The target is the tail assembly chaperone.

Target sequence: MAKQKLSIDTGVQEFEINGSGVLRFNPSDPNVYNRFTEMLEKVQAVENELVEKAGQLPKEDNGVAALALLADADRKTKAALQEAFGKENDFDQLLDGVNLMAVAGNGERVVTNLLDALRPIVQEGASRFYEEKANAAVAKAQANREARRAAGHK

Starting binder sequence: SNYFAKKFLLKFVEYVRENNMSEEEVRETYEDFLDVAKQFPPEEFPKLKDILREILEELLEEVRNS

This is the structural model for those sequences.
């Protein structure tokens, strides 16, 4: 039996990152919102672990162990982001290999800047989903009431 | 935990109040909103269902006392 193609509109939108990477997800998908909130907790835990372990390094260990901690935190953070936005989104490639725990020009971690940019998009998408459901519920209720009233309550 | 579900719940209350519904109409409206609420993520639906039921009881009390 030959394979058949199904083309399903999933509402995926494209977001260009830094002029080269393209992030793809549906901002109105409630699964994305829920995974995003879980991802925020995971990223905070990764950052907390990084700070804790870095603070435990001996004074004589001036770089190599710290770089290993940063690399591990970066990998875990990119994995958490991919879980939230879907497997087609490789955040290492999207950010051209930048370490998400590195400090950016504004003094924040790169991941903080990324999340600050993504959070309003995800929040607005979730808001649209619930608003659309509220409007659908009203429309359903109105149609049912109109149908009963048209029947004259017989 | 879900600020955005609040918009859905408030719309239920507003719609019922704006239409001067009978008790039967309130119950029918509740069922229509509940049917739509089933499309919410499974981890959210049980709490949303419980809150919708609480709102239903409050609205029915309002109708009885008007």
């Amino acid at each position: 039996m030959a394979k058949q193609k199904l083309s399903i509109d999933t509402g995926v939108q494209e977001f260009e990152i830094n002029g080269s990477g393209v992030l793809r997800f549906n901002p109105s998908d409630p699964n994305v919102y829920n995974r995003f909130t879980e991802m925020l907790e995971k990223v905070q835990a990764v950052e907390n672990e990084l700070v804790e372990k870095a603070g435990q390094l001996p004074k004589e260990d001036n770089g190599v162990a710290a770089l290993a901690l940063l690399a591990d935190a970066d990998r875990k953070t990119k994995a958490a982001l991919q879980e939230a936005f879907g497997k087609e989104n490789d955040f290492d490639q999207l950010l051209d290999g930048v370490n998400l725990m590195a400090v950016a020009g504004n003094g924040e971690r790169v991941v903080t800047n990324l999340l600050d940019a993504l959070r309003p998009i995800v929040q607005e998408g979730a808001s649209r989903f619930y608003e659309e459901k509220a409007n659908a519920a009203v429309a359903k209720a109105q149609a049912n009431r109109e149908a009963r009233r048209a029947a004259g309550h017989k | 935990s879900n600020y955005f579900a609040k918009k859905f719940l408030l719309k239920f209350v507003e719609y019922v109040r704006e239409n001067n519904m009978s008790e039967e109409e309130v119950r029918e409206t509740y069922e229509d909103f509940l049917d739509v609420a089933k499309q919410f993520p499974p981890e959210e639906f049980p709490k949303l269902k419980d809150i919708l039921r609480e709102i239903l009881e409050e609205l029915l009390e309002e109708v009885r006392n008007s």

Every structure and binding outcome here is a computed prediction, with no measurement behind it.

Round 1 edits the binder with N2D/V36L/E44D/I51D. Its N2 and E44 hydrogen-bond to target Y130, V36 in helix 2 rests on target K133 and A137, and I51 makes no steady contact. The edits are predicted to weaken affinity, so the starting sequence remains the working design. Neither D2 nor D44 holds Y130, and L36 shifts to target A137 and K140. The lost hydrogen bonds may explain the decline, though a charge in place of hydrophobic I51 could also unsettle helix 3.

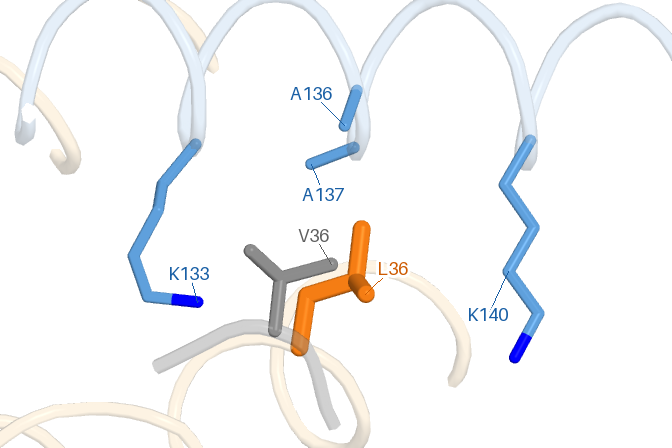
V36L beside target K133, A137 and K140, with the old side chain gray, the new one orange and target residues blue. The close-ups each come from a single predicted structure, whose polar contacts are dashed; the text goes by what most predictions agree on, which may be fewer bonds.

Round 2 tries F4Y/E28Y/Q39E/E44N. F4, in helix 1, lies among target Y33, Q123, A126, S127 and Y130. E28 forms a salt bridge with target R148, while Q39 and E44 hydrogen-bond to target K133 and Y130, respectively. The edits leave a stronger predicted binder, which becomes the working design. Y4 adds a hydrogen bond to Q123, Y28 lies against R148, E39 pairs with the charge of K133, and N44 bonds to target N34. Better polar matching is a plausible cause, but no single edit can be credited.

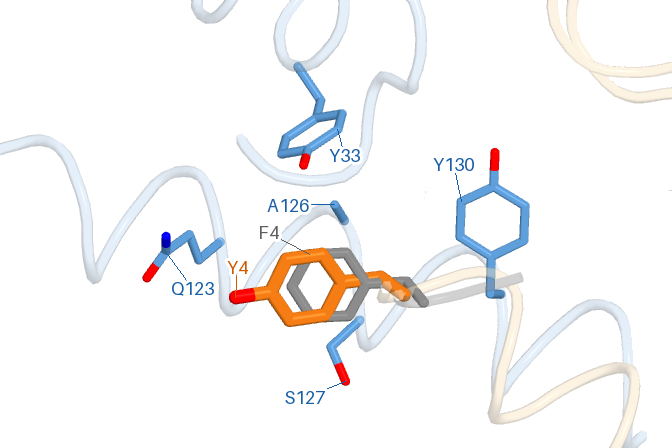
F4Y among target Y33, Q123, A126, S127 and Y130.

Round 3 introduces S1M/N2K/D32F/F33I. The S1 backbone hydrogen-bonds to target Y33, and N2 to target Y130. In helix 2, D32 sits against target K140 and A141 and bonds to N144, while F33 covers target A137 and V138. The expectation is much weaker binding, and the edits are dropped. The model finds no reliable placement for this variant. Possibly phenylalanine is too bulky and nonpolar for position 32, or isoleucine cannot fill the space of the ring at 33.

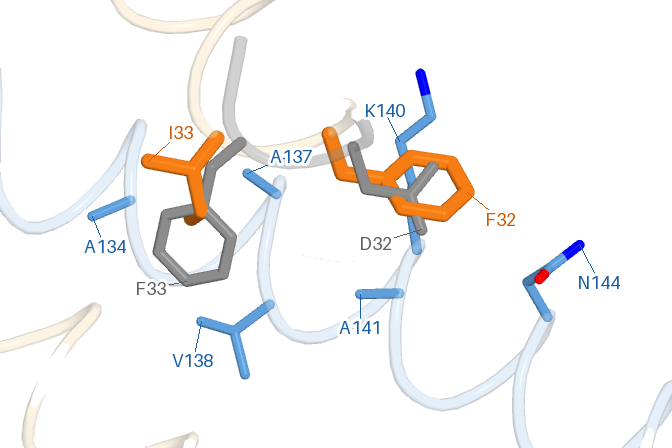
D32F and F33I with target A137, V138, K140, A141 and N144.

Round 4 makes A5Y/F8I/M21Y/E43D. In helix 1, A5 touches target Y130 and F8 spans target K133, A134 and A137. M21 grazes target R145, and E43 hydrogen-bonds to target N34. Predicted affinity falls, and the working design stands. Y5 only brushes Y130, I8 misses K133, Y21 gains nothing, and both D43 and N44 lose hold of N34. The side chains at 8 and 43 may now be too short to reach their partners.

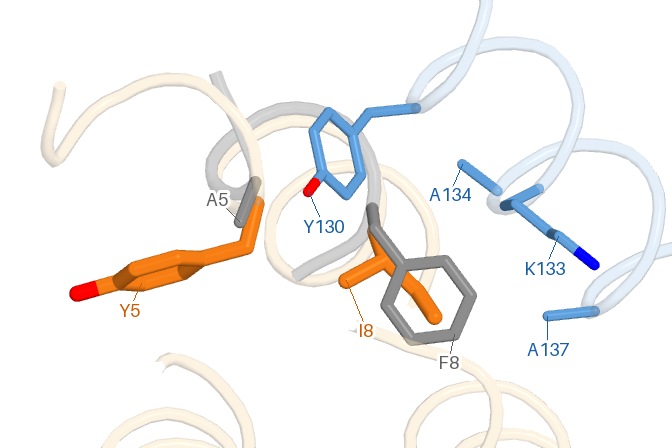
F8I and A5Y near target Y130, K133, A134 and A137.

Round 5 tests Y15M/F33W. Y15, in helix 1, lies along target V138, A141 and Q142 and hydrogen-bonds to the Q142 backbone, while F33 meets target A137 and V138. The pair leaves an about equally good binder in the model and is not kept. M15 and W33 cover the same residues as their predecessors, without the hydrogen bond. This suggests that nonpolar coverage matters more at 15 than the hydroxyl does.

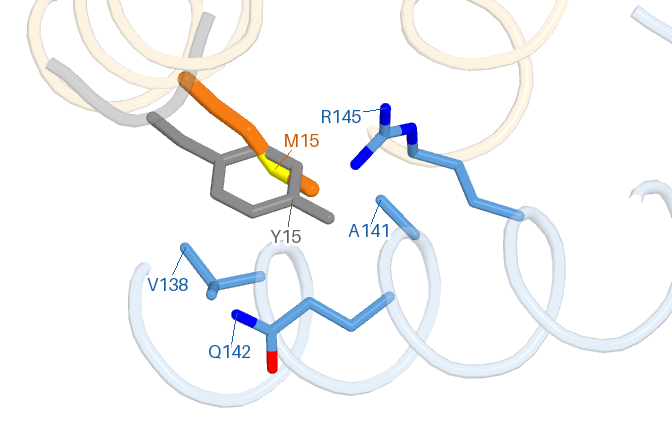
Y15M against target V138, A141, Q142 and R145.

Round 6 brings F8Y/P46R. F8 rests on target K133, A134 and A137, and P46, in helix 3, has no steady partner on the target. Binding is expected to strengthen, and both edits enter the working design. Y8 keeps the same neighbors, R46 stays off the target, and binder N2 now touches target Y33. These contacts do not clearly explain the gain. Replacing proline might steady helix 3, but that edit is not tested alone.

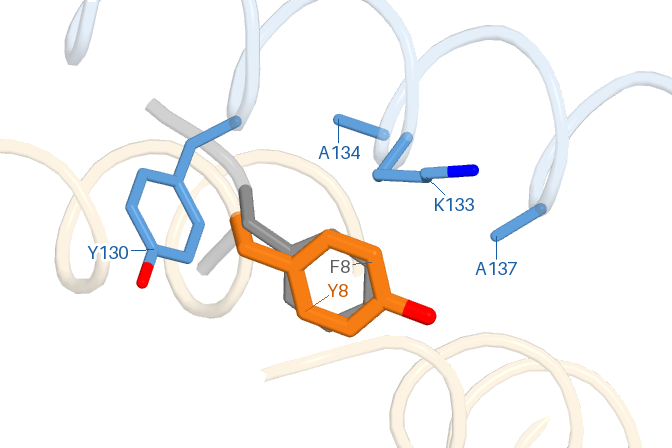
F8Y beside target Y130, K133, A134 and A137.

Round 7 applies Y4F/Y8F/Y28E/N44D. Y4 contacts target Y33, Q123, A126 and S127, Y8 the patch around target A134, and Y28 target R148, while N44 bonds to target N34. The edits lower computed affinity and are discarded. Yet both phenylalanines keep their packing, E28 regains its salt bridge, and D44 bonds to both N34 and target Y130. The contacts give no clear reason, showing that added polar pairings need not improve a prediction.

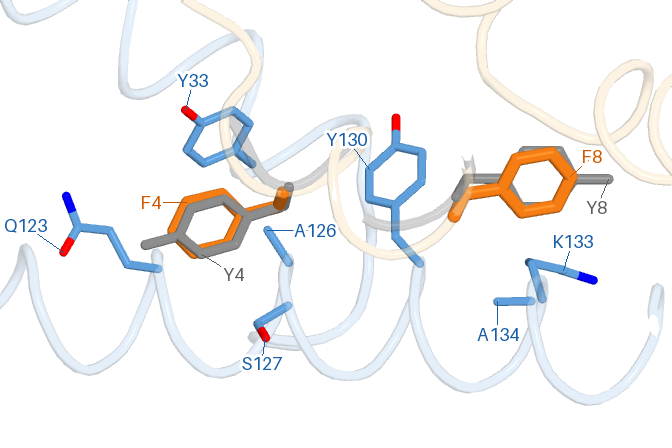
Y4F and Y8F with target Y33, Q123, S127, Y130, K133 and A134.

Round 8 tries Y4P/Y8F. Y4 occupies the site between target Y33 and S127, and Y8 covers target K133, A134 and A137. The binder comes out about equally good by prediction, so the working design is unchanged. P4 touches only target Y33 and Y130, while F8 sits as tyrosine did. Proline is probably tolerated because the first turn of a helix has little need of a backbone NH.

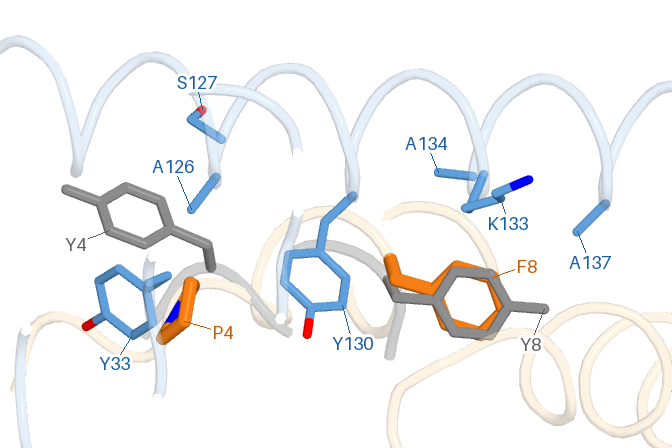
Y4P and Y8F near target Y33, S127, Y130, K133, A134 and A137.

Round 9 introduces Y4L/E25D/D32N/V36A. Y4 lies by target Y33 and Q123. Along helix 2, E25 pairs with target R145 and R149, D32 bonds to target N144, and V36 contacts target K133 and A137. The forecast is far weaker binding, and the set is rejected. L4 trades Q123 for target Y130, D25 trades R149 for target R148, N32 lacks the N144 bond, and both A36 and Y8 lose A137. Shorter side chains and a lost charge may together disturb how helix 2 sits.

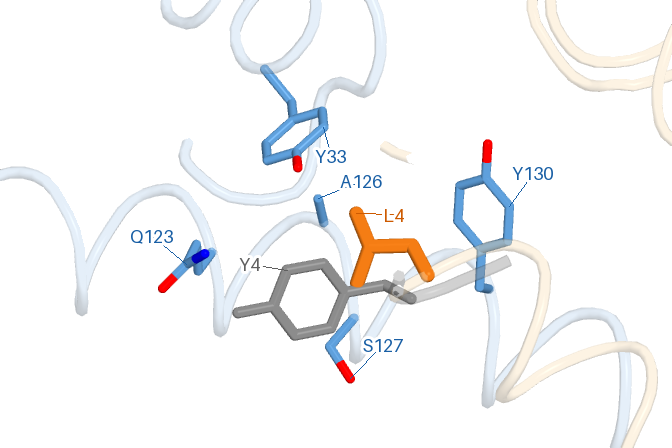
Y4L among target Y33, Q123, A126, S127 and Y130.

Round 10 makes N2D/A5L/N19E/E25D. N2 touches target Y33 and Y130, A5 also meets Y130, N19 hydrogen-bonds to target R145, and E25 bridges target R145 and R149. Modelled affinity drops, and nothing is carried forward. D2 disengages, L5 stays on Y130, E19 forms a salt bridge with R145, and D25 again switches from R149 to target R148. The new charge pairs apparently fail to make up for the contacts they replace or for the loss at position 2.

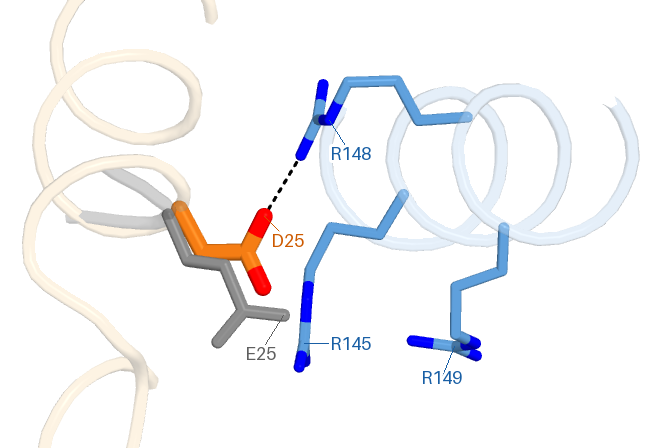
E25D facing target R145, R148 and R149.

Round 11 tests Y15D/D32Y/F33L/E43R. Y15 and F33 share target V138, D32 lies by target K140 and N144, and E43 bonds to target N34 near the like charge of target E38. Binding is expected to be much weaker, and the working design stays. No trustworthy bound arrangement emerges, so new contacts cannot be assigned. Likely liabilities include a charge on the nonpolar patch under position 15 and, as in round 3, an aromatic ring at 32.

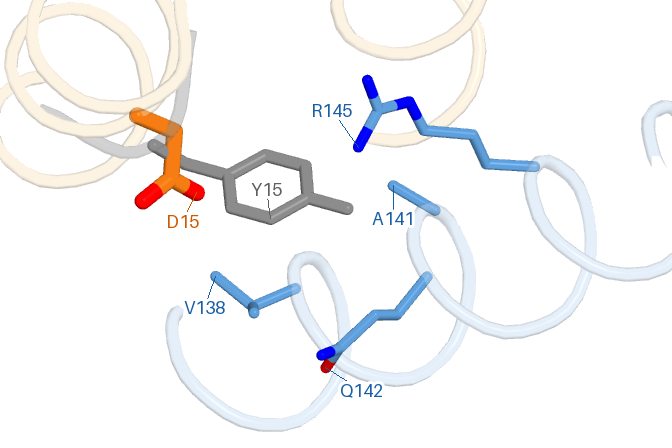
Y15D, with the variant laid onto the earlier design's pose, beside target V138, A141, Q142 and R145.

Round 12 brings Y8F/Y30F. Y8 lies on target K133, A134 and A137, whereas binder Y30, in helix 2, has no lasting target contact. The edits leave predicted binding about as strong as before and are not adopted. F8 preserves the packing and F30 remains out of contact. The ring at 8, more than its hydroxyl, seems to be what the target recognizes.

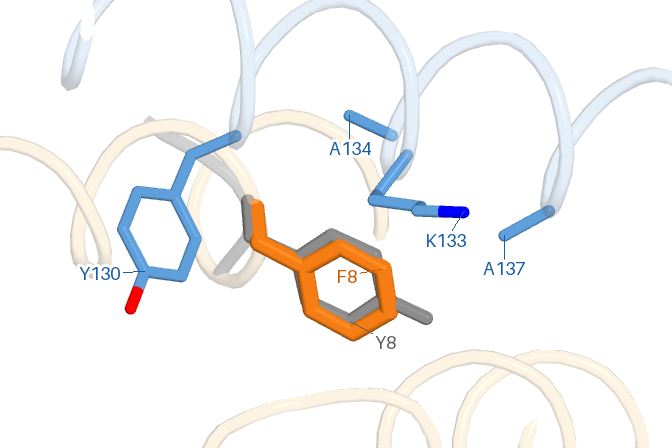
Y8F against target Y130, K133, A134 and A137.

Round 13 applies Y15N/D35H/F40S/E43G. Y15 covers target V138, A141 and Q142, and D35 pairs with target K140. F40, in a loop, nestles against target F129, Y130 and K133, and E43 bonds to target N34. The prediction is a large loss of binding, so the edits are set aside. N15 and H35 scarcely reach the target, S40 retains only Y130, and G43 has no partner. Removing large rings probably strips away hydrophobic packing, compounded by the loss of the K140 salt bridge and the N34 bonds.

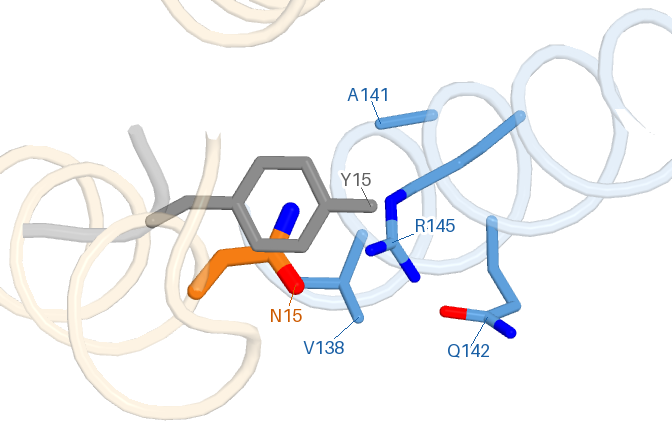
Y15N near target V138, A141, Q142 and R145.

Round 14 tries Y3P/Y4P/K7I/I55L. Y3 skims target Y33, Y4 contacts target Y33, Q123, A126 and S127, K7 hydrogen-bonds to S127, and I55 is off the interface. Predicted affinity improves, and all the edits join the working design. P4 fits against target Y33, A126, S127 and Y130, and I7 lies across target S127, Y130 and E131. P3 and L55 add no contacts. Since Y4P brings no gain in round 8, the nonpolar surface of I7 is an attractive explanation, though the prolines may also stiffen the start of helix 1.

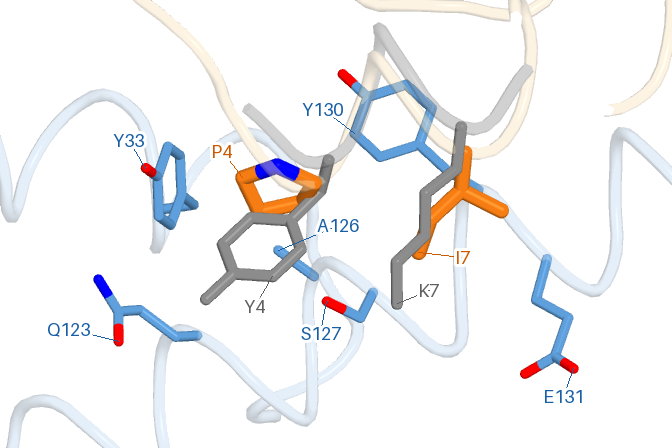
Y4P and K7I with target Y33, A126, S127, Y130 and E131.

Round 15 introduces Y8F/N20G. Y8 still covers target K133, A134 and A137, and loop residue N20 has no steady partner. The result is an about equally good binder as computed, and the working design is retained. F8 makes the same contacts, and G20 just grazes target R145. Again the hydroxyl at 8 appears dispensable.

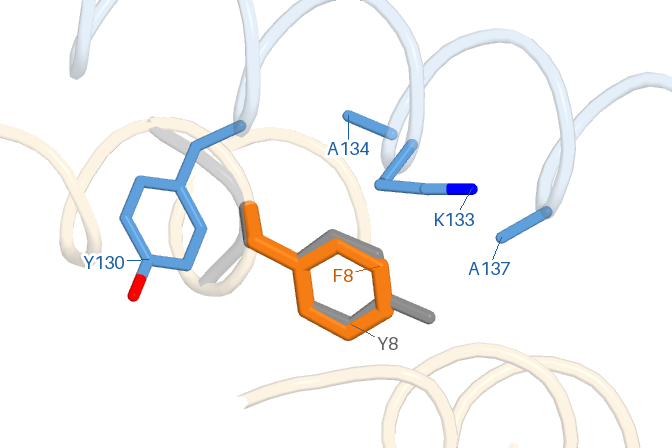
Y8F beside target Y130, K133, A134 and A137.

Round 16 makes Y15H/E24D/P41S/N44V. Y15 spans target V138, A141 and Q142, E24 brushes target K154, P41 rests on target P30, and N44 bonds to target N34. Weaker binding is expected, and the edits are dropped. H15 loses A141 and the backbone bond to Q142, D24 is unpartnered, and S41 leaves P30. V44 meets target Y130, and neither it nor E43 holds N34. Thinner coverage at 15 and a looser grip around P30 and N34 could both contribute.

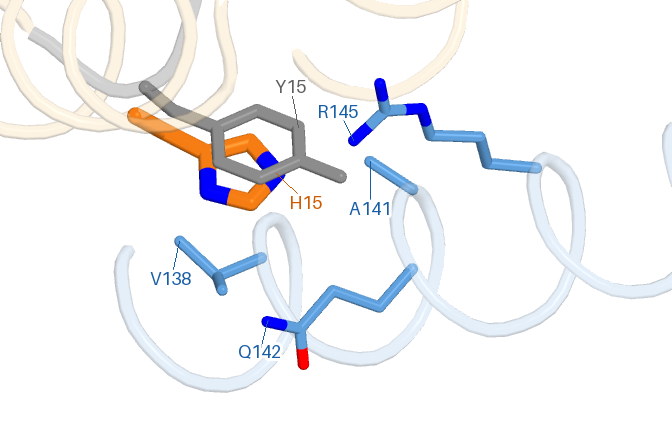
Y15H against target V138, A141, Q142 and R145.

Round 17 tests N2L/K11L/D32N/V36I. N2 touches target Y33, K11 stretches over target A134 and V138, D32 meets target K140, A141 and N144, and V36 contacts target K133 and A137. The set reduces predicted affinity and is not kept. L2 loses contact and L11 misses V138, while N32 and I36 keep their predecessors' partners. The cost may lie in the lost packing or in removing a negative charge beside K140.

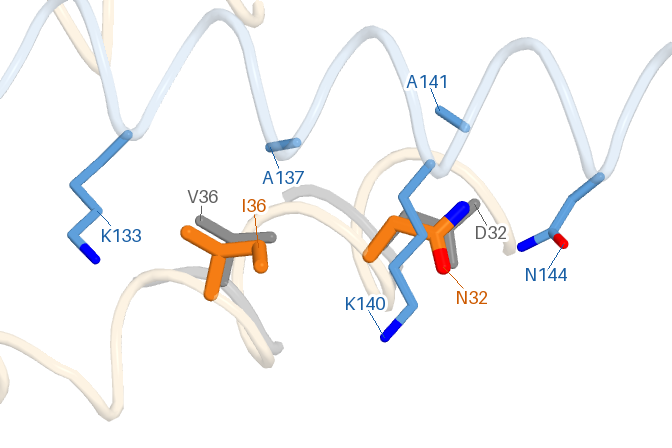
D32N and V36I with target K133, A137, K140, A141 and N144.

Round 18 brings E24Q/R53E. E24 has only a glancing contact with target K154, and R53, in helix 3, has no steady one. The edits leave modelled binding about the same, and the working design stands. Neither new residue engages the target, which probably explains why the altered charges matter so little.

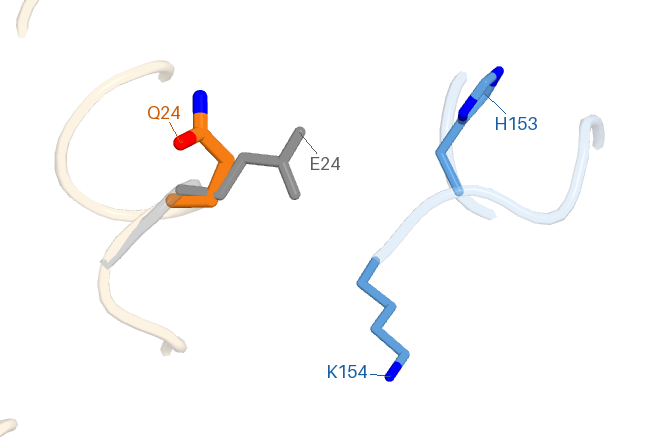
E24Q near target H153 and K154.

Round 19 applies P3L/F40Y. P3 lightly touches target Y33, and F40 sits against target F129, Y130 and K133. Binding is predicted to weaken greatly, and the pair is rejected. L3 makes no contact, Y40 loses Y130, P4 loses target S127, and E43 no longer bonds to target N34. The site at 40 may not accommodate a hydroxyl, or losing proline may reshape the start of helix 1. The two effects cannot be separated.

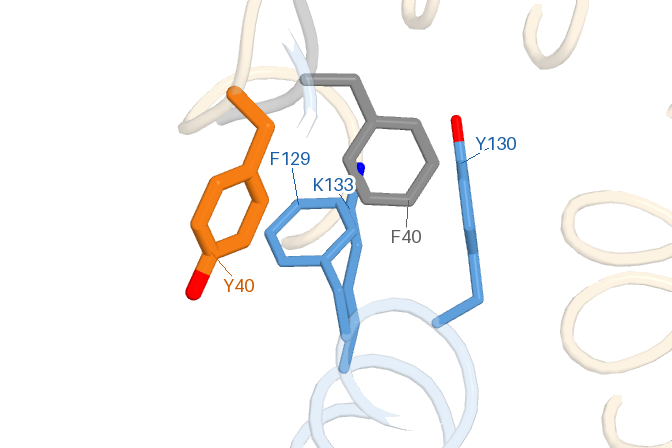
F40Y against target F129, Y130 and K133.

The best design overall is the working design from round 14, which is predicted to bind far better than the start and has a confidently modelled interface. Its net edits are Y3P/F4P/K7I/F8Y/E28Y/Q39E/E44N/P46R/I55L.

Final binder sequence: SNPPAKIYLLKFVEYVRENNMSEEEVRYTYEDFLDVAKEFPPENFRKLKDILRELLEELLEEVRNS

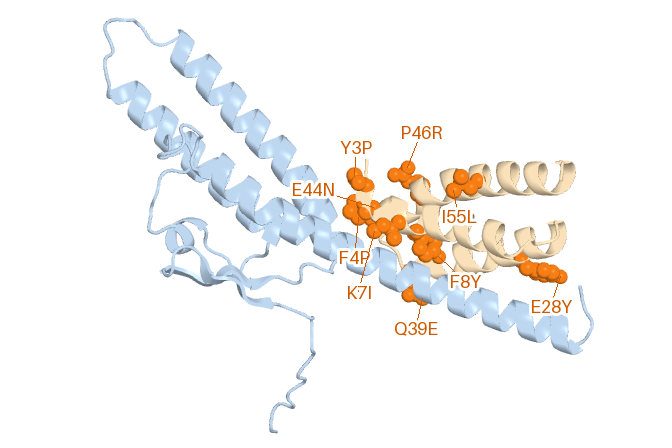
The whole final complex, with the target pale blue, the binder pale orange and side chains that differ from the start as orange spheres.

The predictions favor a binder that lays nonpolar surface along the target helix from A126 to Q142. In the binder's helix 1, that means prolines at 3 and 4 together with isoleucine at 7, either phenylalanine or tyrosine at 8, the long lysine chain at 11, and a sizable, largely hydrophobic residue such as tyrosine or methionine at 15. A large ring at 33, valine at 36 and phenylalanine at 40 complete the surface, with P41 on target P30.

Around this core, the predictions favor polar partners of suitable length and charge. Binder E39 and D35 pair with target K133 and K140, D32 bonds to target N144, and E25 reaches target R145 and R149. N19 and Y28 meet target R145 and R148, N2 rests on target Y33, and E43 and N44 hold target N34.

Designs fare worse in the predictions when they carry aspartate at 2 or 25, a smaller polar residue at 15, an aromatic ring or asparagine at 32, serine or tyrosine at 40, or edits that break the bonds to target N34. Each of these changes comes with other edits, so they are patterns to avoid, with their individual costs unresolved.